# A minibinder for a DjlA domain: side chains on a helical surface

The target is a bacterial protein containing a co-chaperone DjlA N-terminal domain. Its largely helical site mixes exposed hydrocarbon with arginines and other polar groups, so a binder has to cover the greasy patches without stranding the charges beside them. All structures and binding outcomes here are computed, not measured.

Target sequence: MEPARWILELMFLTAWSDGTFGSSEALAIHKLVAQVPLLRGLRQTGGIDLAAKRRLDERGLEACVREAAAAITDRAQRELAFQSCARVSGADGAFGPEEATVLRILREAWQFSDEDVQRLLVLATRP

Starting 71-residue minibinder: MNKKLEAFLKLMKEKKGEFPYSMFEMVSMMLEEFEDTEDEEDKKVLEEIRKIYPEEREVYARKMLKIINEQ

The two are predicted to dock like this:
């Protein structure tokens, strides 16, 4: 599976992380897919978000996130994924423990320092 | 006439230290919308927004990092 598809998977997992997937998260994902060159070629067909939800329900959030994290080996792609998930997690205006769980797992899996995470979270606020 | 821009600056000051993510999107829209203004009052407001904005990005990131670390 291409890195772009794993990044998209992480974004959907983030959107589903609190048990709901709202229009704000969907719009954020749509904008990222349209704007980021690496993601622009992905096909979003009906049911991709629901397929992610099904995998999440079957395997649990941590297992799904760790699988995707292990599949992305390039540092720049990891940083893009982290920023993208941070943007999705903030899309409805609230950032809480459920949204933070995906980011925590990613930082652990990729061994991002506090400095790395601070920098990437700042970059995630860039319009 | 730049009541929209002044109202936004007022909102930024009211939300200091507590910007939701959507506020950063609004900053970008305001900076872009008024980028080429020749109005001197607009320019003063934009300069103040540009001073506040980077600091608030750091504050937001620090708050989110704290929540992440608490998980």
């Amino acid at each position: 599976m291409e890195p772009a598809r794993w990044i998209l998977e992480l974004m959907f997992l983030t959107a589903w992380s609190d048990g709901t997937f709202g229009s704000s998260e969907a719009l954020a994902i749509h904008k990222l897919v349209a704007q980021v060159p690496l993601l622009r070629g992905l096909r979003q067909t009906g049911g991709i978000d629901l397929a992610a939800k099904r995998r999440l329900d079957e395997r649990g959030l941590e297992a799904c996130v760790r699988e995707a994290a292990a599949a992305i080996t390039d540092r720049a792609q990891r940083e893009l994924a982290f920023q993208s998930c941070a943007r999705v997690s903030g899309a409805d205006g609230a950032f809480g423990p459920e949204e933070a769980t995906v980011l925590r797992i990613l930082r652990e899996a990729w061994q991002f320092s506090d400095e790395d995470v601070q920098r990437l979270l700042v970059l995630a606020t860039r319009p | 006439m730049n009541k929209k821009l002044e109202a936004f600056l007022k909102l930024m000051k009211e939300k200091k230290g507590e910007f939701p993510y959507s506020m950063f999107e609004m900053v970008s829209m305001m900076l872009e919308e008024f980028e080429d203004t020749e109005d001197e009052e607009d320019k003063k407001v934009l300069e103040e927004i540009r001073k506040i904005y980077p600091e608030e990005r750091e504050v937001y990131a620090r708050k989110m990092l704290k929540i992440i670390n608490e998980q």

The binder meets the site mainly through its second and third helices. Each variant is built on the running best, initially the starting design.

## The third helix and its neighbours

The Glu25Lys + Ala61Tyr + Asn69Asp variant's predicted grip on the target is far looser than before, and no reliable bound structure emerges. Binder Ala61 lies against target Leu121 and Val122, where tyrosine may not fit. Binder Asn69 hydrogen-bonds to target Arg107 and Asp114, and an aspartate could repel the latter. Binder Glu25 only grazes the target.

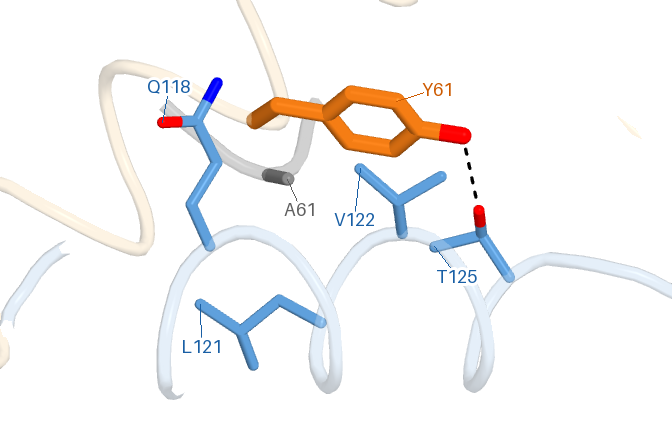
Ala61Tyr near target Leu121 and Val122, with the old side chain gray, the new one orange and target residues blue. In every panel, a dashed line is a polar contact in that particular model; some don't hold up in repeat predictions, and the text doesn't count them.

Owing to Glu58Leu + Arg62Ser, the modelled complex weakens sharply and its arrangement becomes uncertain. Both original residues make backbone hydrogen bonds with target Gln118, and binder Glu58 also bonds to it through its side chain. Leucine cannot do that, which may explain part of the loss.

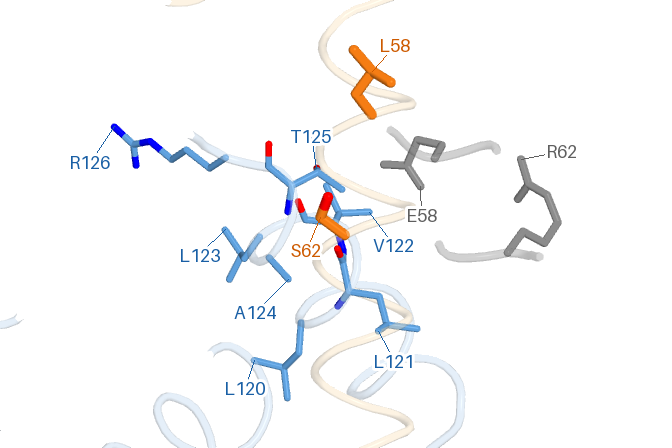
Glu58Leu + Arg62Ser laid onto the earlier design's pose, with target Leu121, Val122 and Thr125.

Computational scoring of Phe24Asn + Ile68Ala + Asn69Tyr places it far below the running best, without a trustworthy docking. Binder Phe24 covers target Thr125, while Ile68 nestles among target Phe95, Ala100, Leu103 and Arg104. Both lose hydrocarbon just as Asn69 gives way to a bulky ring, so the blame cannot be divided.

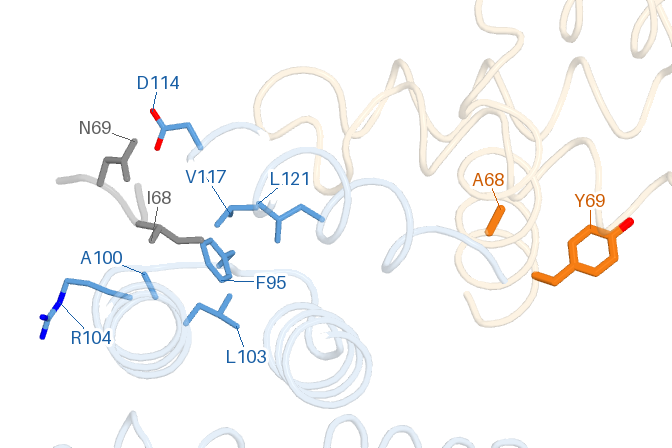
Ile68Ala + Asn69Tyr laid onto the earlier design's pose, with target Phe95, Leu103, Arg104 and Asp114.

The Arg57Tyr + Ile68Val variant is predicted to leave this binder much less able to bind, with no settled position on the target. Binder Arg57 hydrogen-bonds to target Thr125 and the backbone of Val122, a geometry a rigid ring may not reproduce. Valine is one carbon smaller than isoleucine and could underfill the patch around target Leu103.

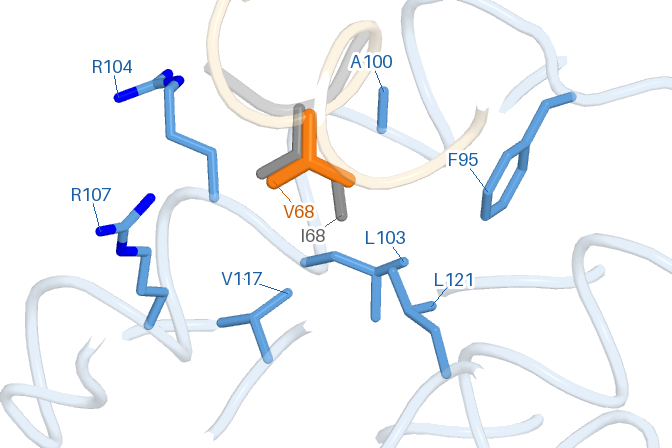
Ile68Val among target Phe95, Ala100, Leu103 and Arg104.

## Around target Arg87, Phe95 and Arg107

The Tyr21Leu + Ile67Arg variant's predicted grip is tighter than before, and it becomes the running best. Binder Leu21 keeps tyrosine's packing against target Arg87, Gly90 and Thr125, but gives up the hydrogen bonds to Arg87 and the Ala124 backbone. Binder Arg67 leans on target Phe95, as isoleucine did. Nearby, binder Ile68 trades target Ala100 for Leu121, and binder Gln71 reaches target Thr101. That repacking may help, but neither replacement can be credited alone.

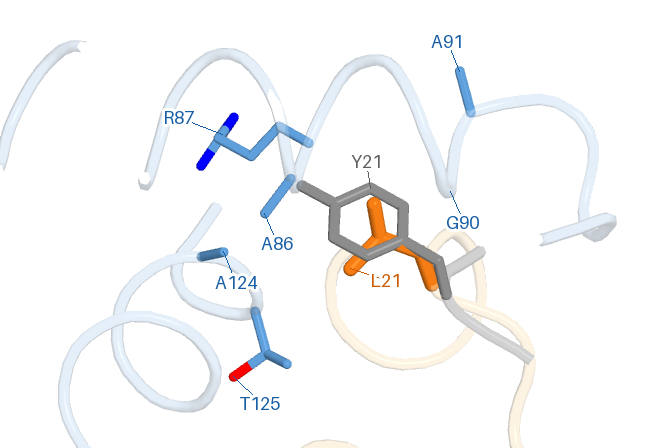
Tyr21Leu beside target Arg87, Gly90, Ala124 and Thr125.

With Arg57Tyr + Asn69Gln, the computed complex weakens greatly and lacks a dependable geometry. Tyrosine again removes the arginine's hydrogen bonds, although it also removes a positive charge close to target Arg126. Glutamine keeps the amide with which binder Asn69 bonds to target Arg107, but its extra length may misplace it.

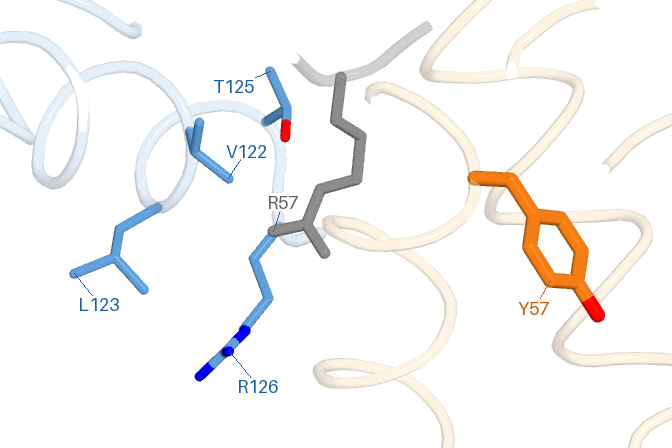
Arg57Tyr laid onto the earlier design's pose, with target Val122, Thr125 and Arg126.

Scoring of Asn69Trp + Gln71Val predicts a place far below the running best, and the binding mode is unresolved. Tryptophan puts a large ring where a small amide meets target Arg107. Valine shortens the binder's last side chain, which rests on target Pro97, Ala100 and Thr101. Either could unseat the helix end.

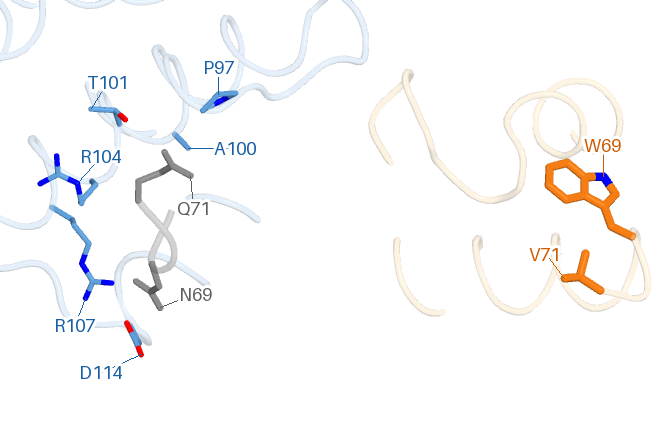
Asn69Trp + Gln71Val laid onto the earlier design's pose, with target Pro97, Thr101 and Arg107.

The Ile68Leu + Asn69Thr variant is expected to leave the binder far less able to bind. Binder Leu68 still contacts target Phe95 and Leu103, gaining Ala100 and a backbone hydrogen bond with Arg104 but losing Leu121. Binder Thr69 merely brushes target Arg107, and Gln71 lifts off target Pro97, Ala100 and Thr101. The helix end appears to depend on precise side-chain shape.

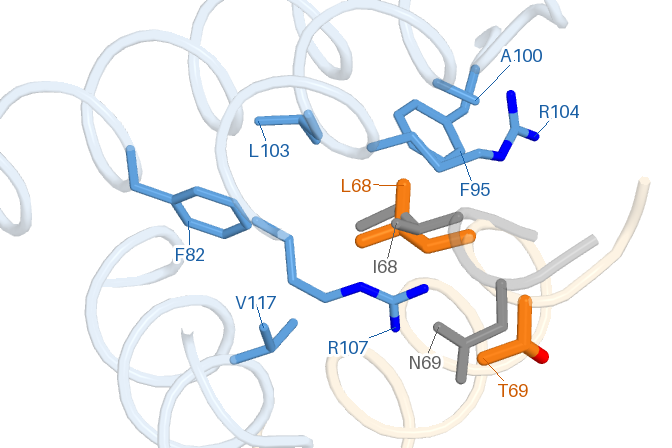
Ile68Leu + Asn69Thr with target Phe95, Leu103, Arg104 and Arg107.

## The second helix and adjoining contacts

The Glu25Leu + Lys51Glu + Arg62Lys variant's modelled grip is looser than before. In the running best, binder Glu25 forms a salt bridge with target Lys31, whereas leucine offers only packing against target Pro127. Binder Lys62 preserves the backbone bond with target Gln118, and position 51 makes no lasting contact, so the missing charge pair is the likeliest cause.

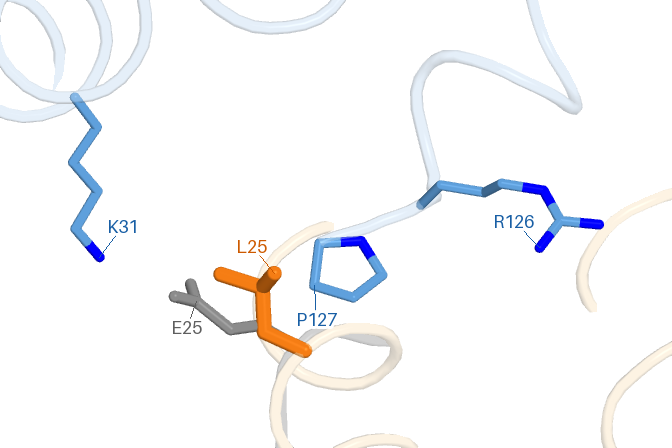
Glu25Leu near target Lys31, Arg126 and Pro127.

With Phe24Leu + Met29Ala + Leu31Val, the predicted complex holds about as before, and the running best stands. Binder Leu24 covers target Thr125 as phenylalanine did, suggesting that a ring is optional. Binder positions 29 and 31 have no stable target contact. Binder Glu25 switches its salt bridge from target Lys31 to Arg87.

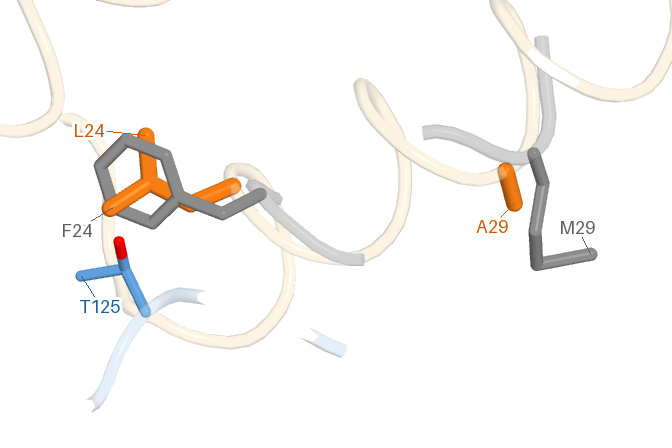
Phe24Leu + Met29Ala, shown with target Thr125.

Computational scoring of Ser22Pro + Met29Ala + Met64Val places it above the running best, which it replaces. Binder Pro22 and its neighbour Pro20 now both pack against target Gly93. A glycine allows close approach, and proline may also stiffen the start of the second helix. Binder Val64 keeps methionine's contacts with target Phe95 and Leu121, though Ile68 loses both. Met29Ala, away from the interface, also appears in the preceding neutral variant, so the gain more plausibly comes from Pro22, Val64 or both.

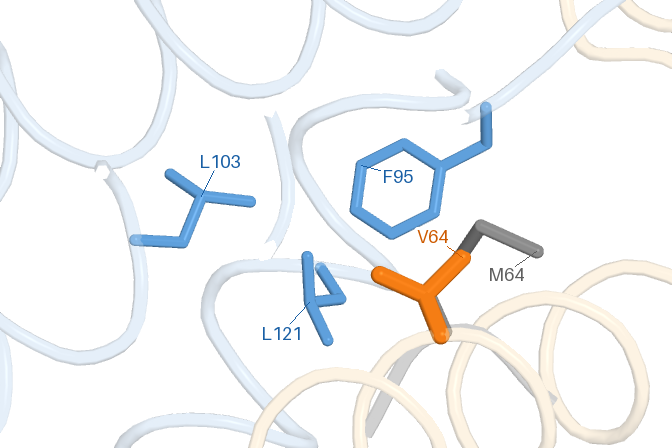
Met64Val beside target Phe95, Leu103 and Leu121.

## Along the target's C-terminal stretch

The Glu25Leu + Ala61Phe variant is predicted to leave the binder much less able to bind, and it finds no convincing placement. The salt bridge to target Lys31 is removed again, but the earlier Glu25Leu variant stayed docked and suffered less. That points toward the phenylalanine crowding target Leu121 and Val122.

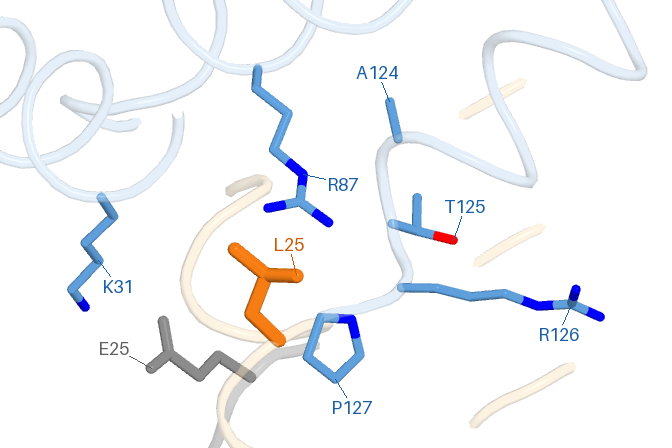
Glu25Leu with target Lys31, Arg87 and Pro127.

The Pro20Thr + Arg57Ala variant's computed grip is hardly tighter or looser than before, and it is not carried forward. Binder Thr20 still touches target Gly93. Binder Ala57 retains only packing on target Thr125, and Glu25 leaves target Pro127. Relief of repulsion from target Arg126, plus a new hydrogen bond from binder Tyr53 to the target Thr125 backbone, may compensate. Arginine's bonds thus look dispensable, and the Arg57Tyr results may instead reflect ring bulk or the accompanying replacements.

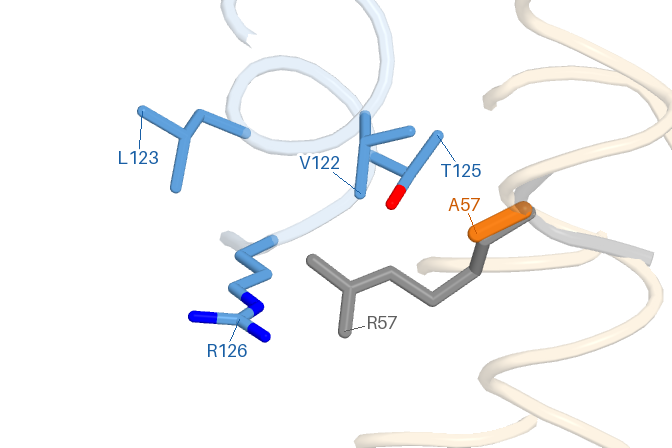
Arg57Ala near target Val122, Thr125 and Arg126.

Owing to Leu21Ile + Ala61Met, the predicted complex weakens severely, leaving no credible bound arrangement. Isoleucine branches closer to the backbone than leucine and may sit differently on target Gly90. Methionine, although flexible, again enlarges the binder side chain facing target Leu121 and Val122, making crowding a reasonable suspect.

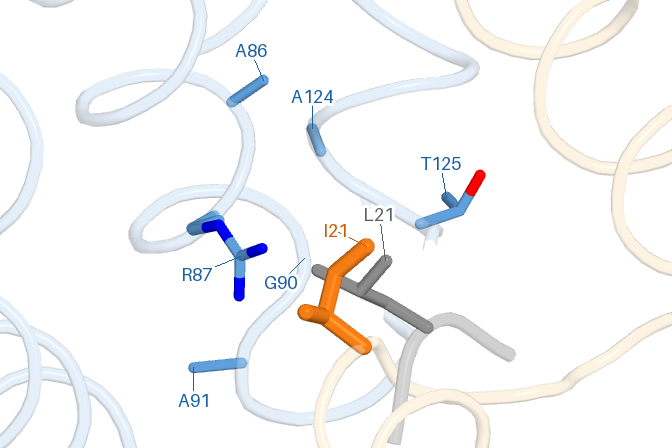
Leu21Ile beside target Arg87, Gly90 and Thr125.

Scoring of Lys51Glu + Tyr60Trp predicts a place roughly level with the running best, which is kept. Binder Trp60 holds tyrosine's contact with target Thr125 and extends to Leu121, while Glu51 stays clear of the target. There seems to be room for the larger ring, but no evident reward.

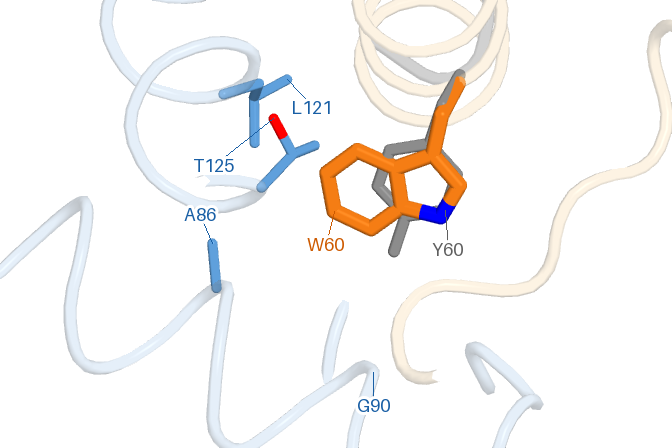
Tyr60Trp with target Gly90, Leu121 and Thr125.

The Leu21Tyr + Tyr53Met + Gln71Tyr variant is expected to leave the binder about as able to bind, and it is not adopted. Binder Tyr21 regains its hydrogen bonds to target Arg87 and the Ala124 backbone. Binder Tyr71, however, only skims the target, losing glutamine's bond to target Thr101, and Met53 loses a faint contact. Binder Glu25 and Ser28 leave target Pro127, and Arg57 shifts its backbone partner from target Val122 to Thr125. Gains and losses may cancel.

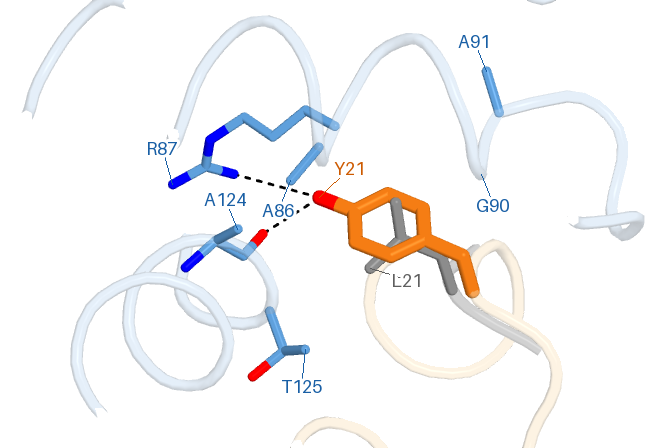
Leu21Tyr beside target Arg87, Gly90, Ala124 and Thr125.

## The assembled interface

The best design carries Tyr21Leu + Ser22Pro + Met29Ala + Met64Val + Ile67Arg. Its predicted binding is far better than the starting design's, and its interface is modelled with confidence.

Final sequence: MNKKLEAFLKLMKEKKGEFPLPMFEMVSAMLEEFEDTEDEEDKKVLEEIRKIYPEEREVYARKVLKRINEQ

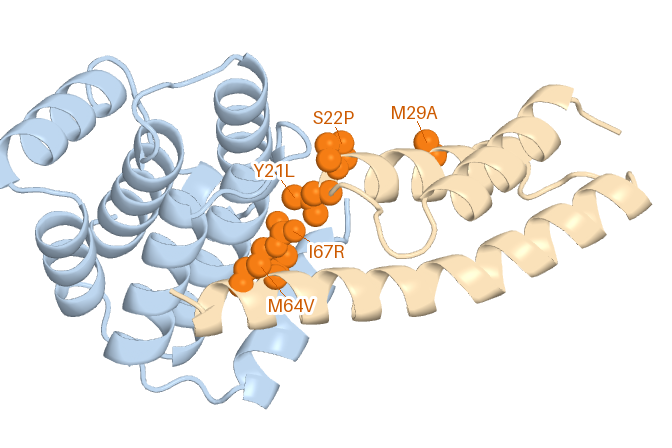
The final complex, with the target pale blue, the binder pale orange and side chains that differ from the start as orange spheres.

The predictions favor a closely fitted third helix, with small Ala61 against target Leu121 and Val122, Ile68 against target Leu103 and Arg104, and Asn69 bonded to target Arg107. Every variant that changes one of these fares far worse, although none does so in isolation. Binder Val64 and Arg67 cover target Phe95, and polar Glu58 appears worth keeping for target Gln118.

On the second helix, the predictions favor leucine or tyrosine at 21 over target Gly90, proline at 22 beside target Gly93, a hydrophobic side chain at 24 on target Thr125, and an acid at 25 near target Lys31. Binder position 57 accepts arginine or alanine, and 60 accepts tyrosine or tryptophan. The changes to avoid are added bulk at 61, tyrosine at 57, loss of the charge at 25, and even conservative replacements at 68 and 69.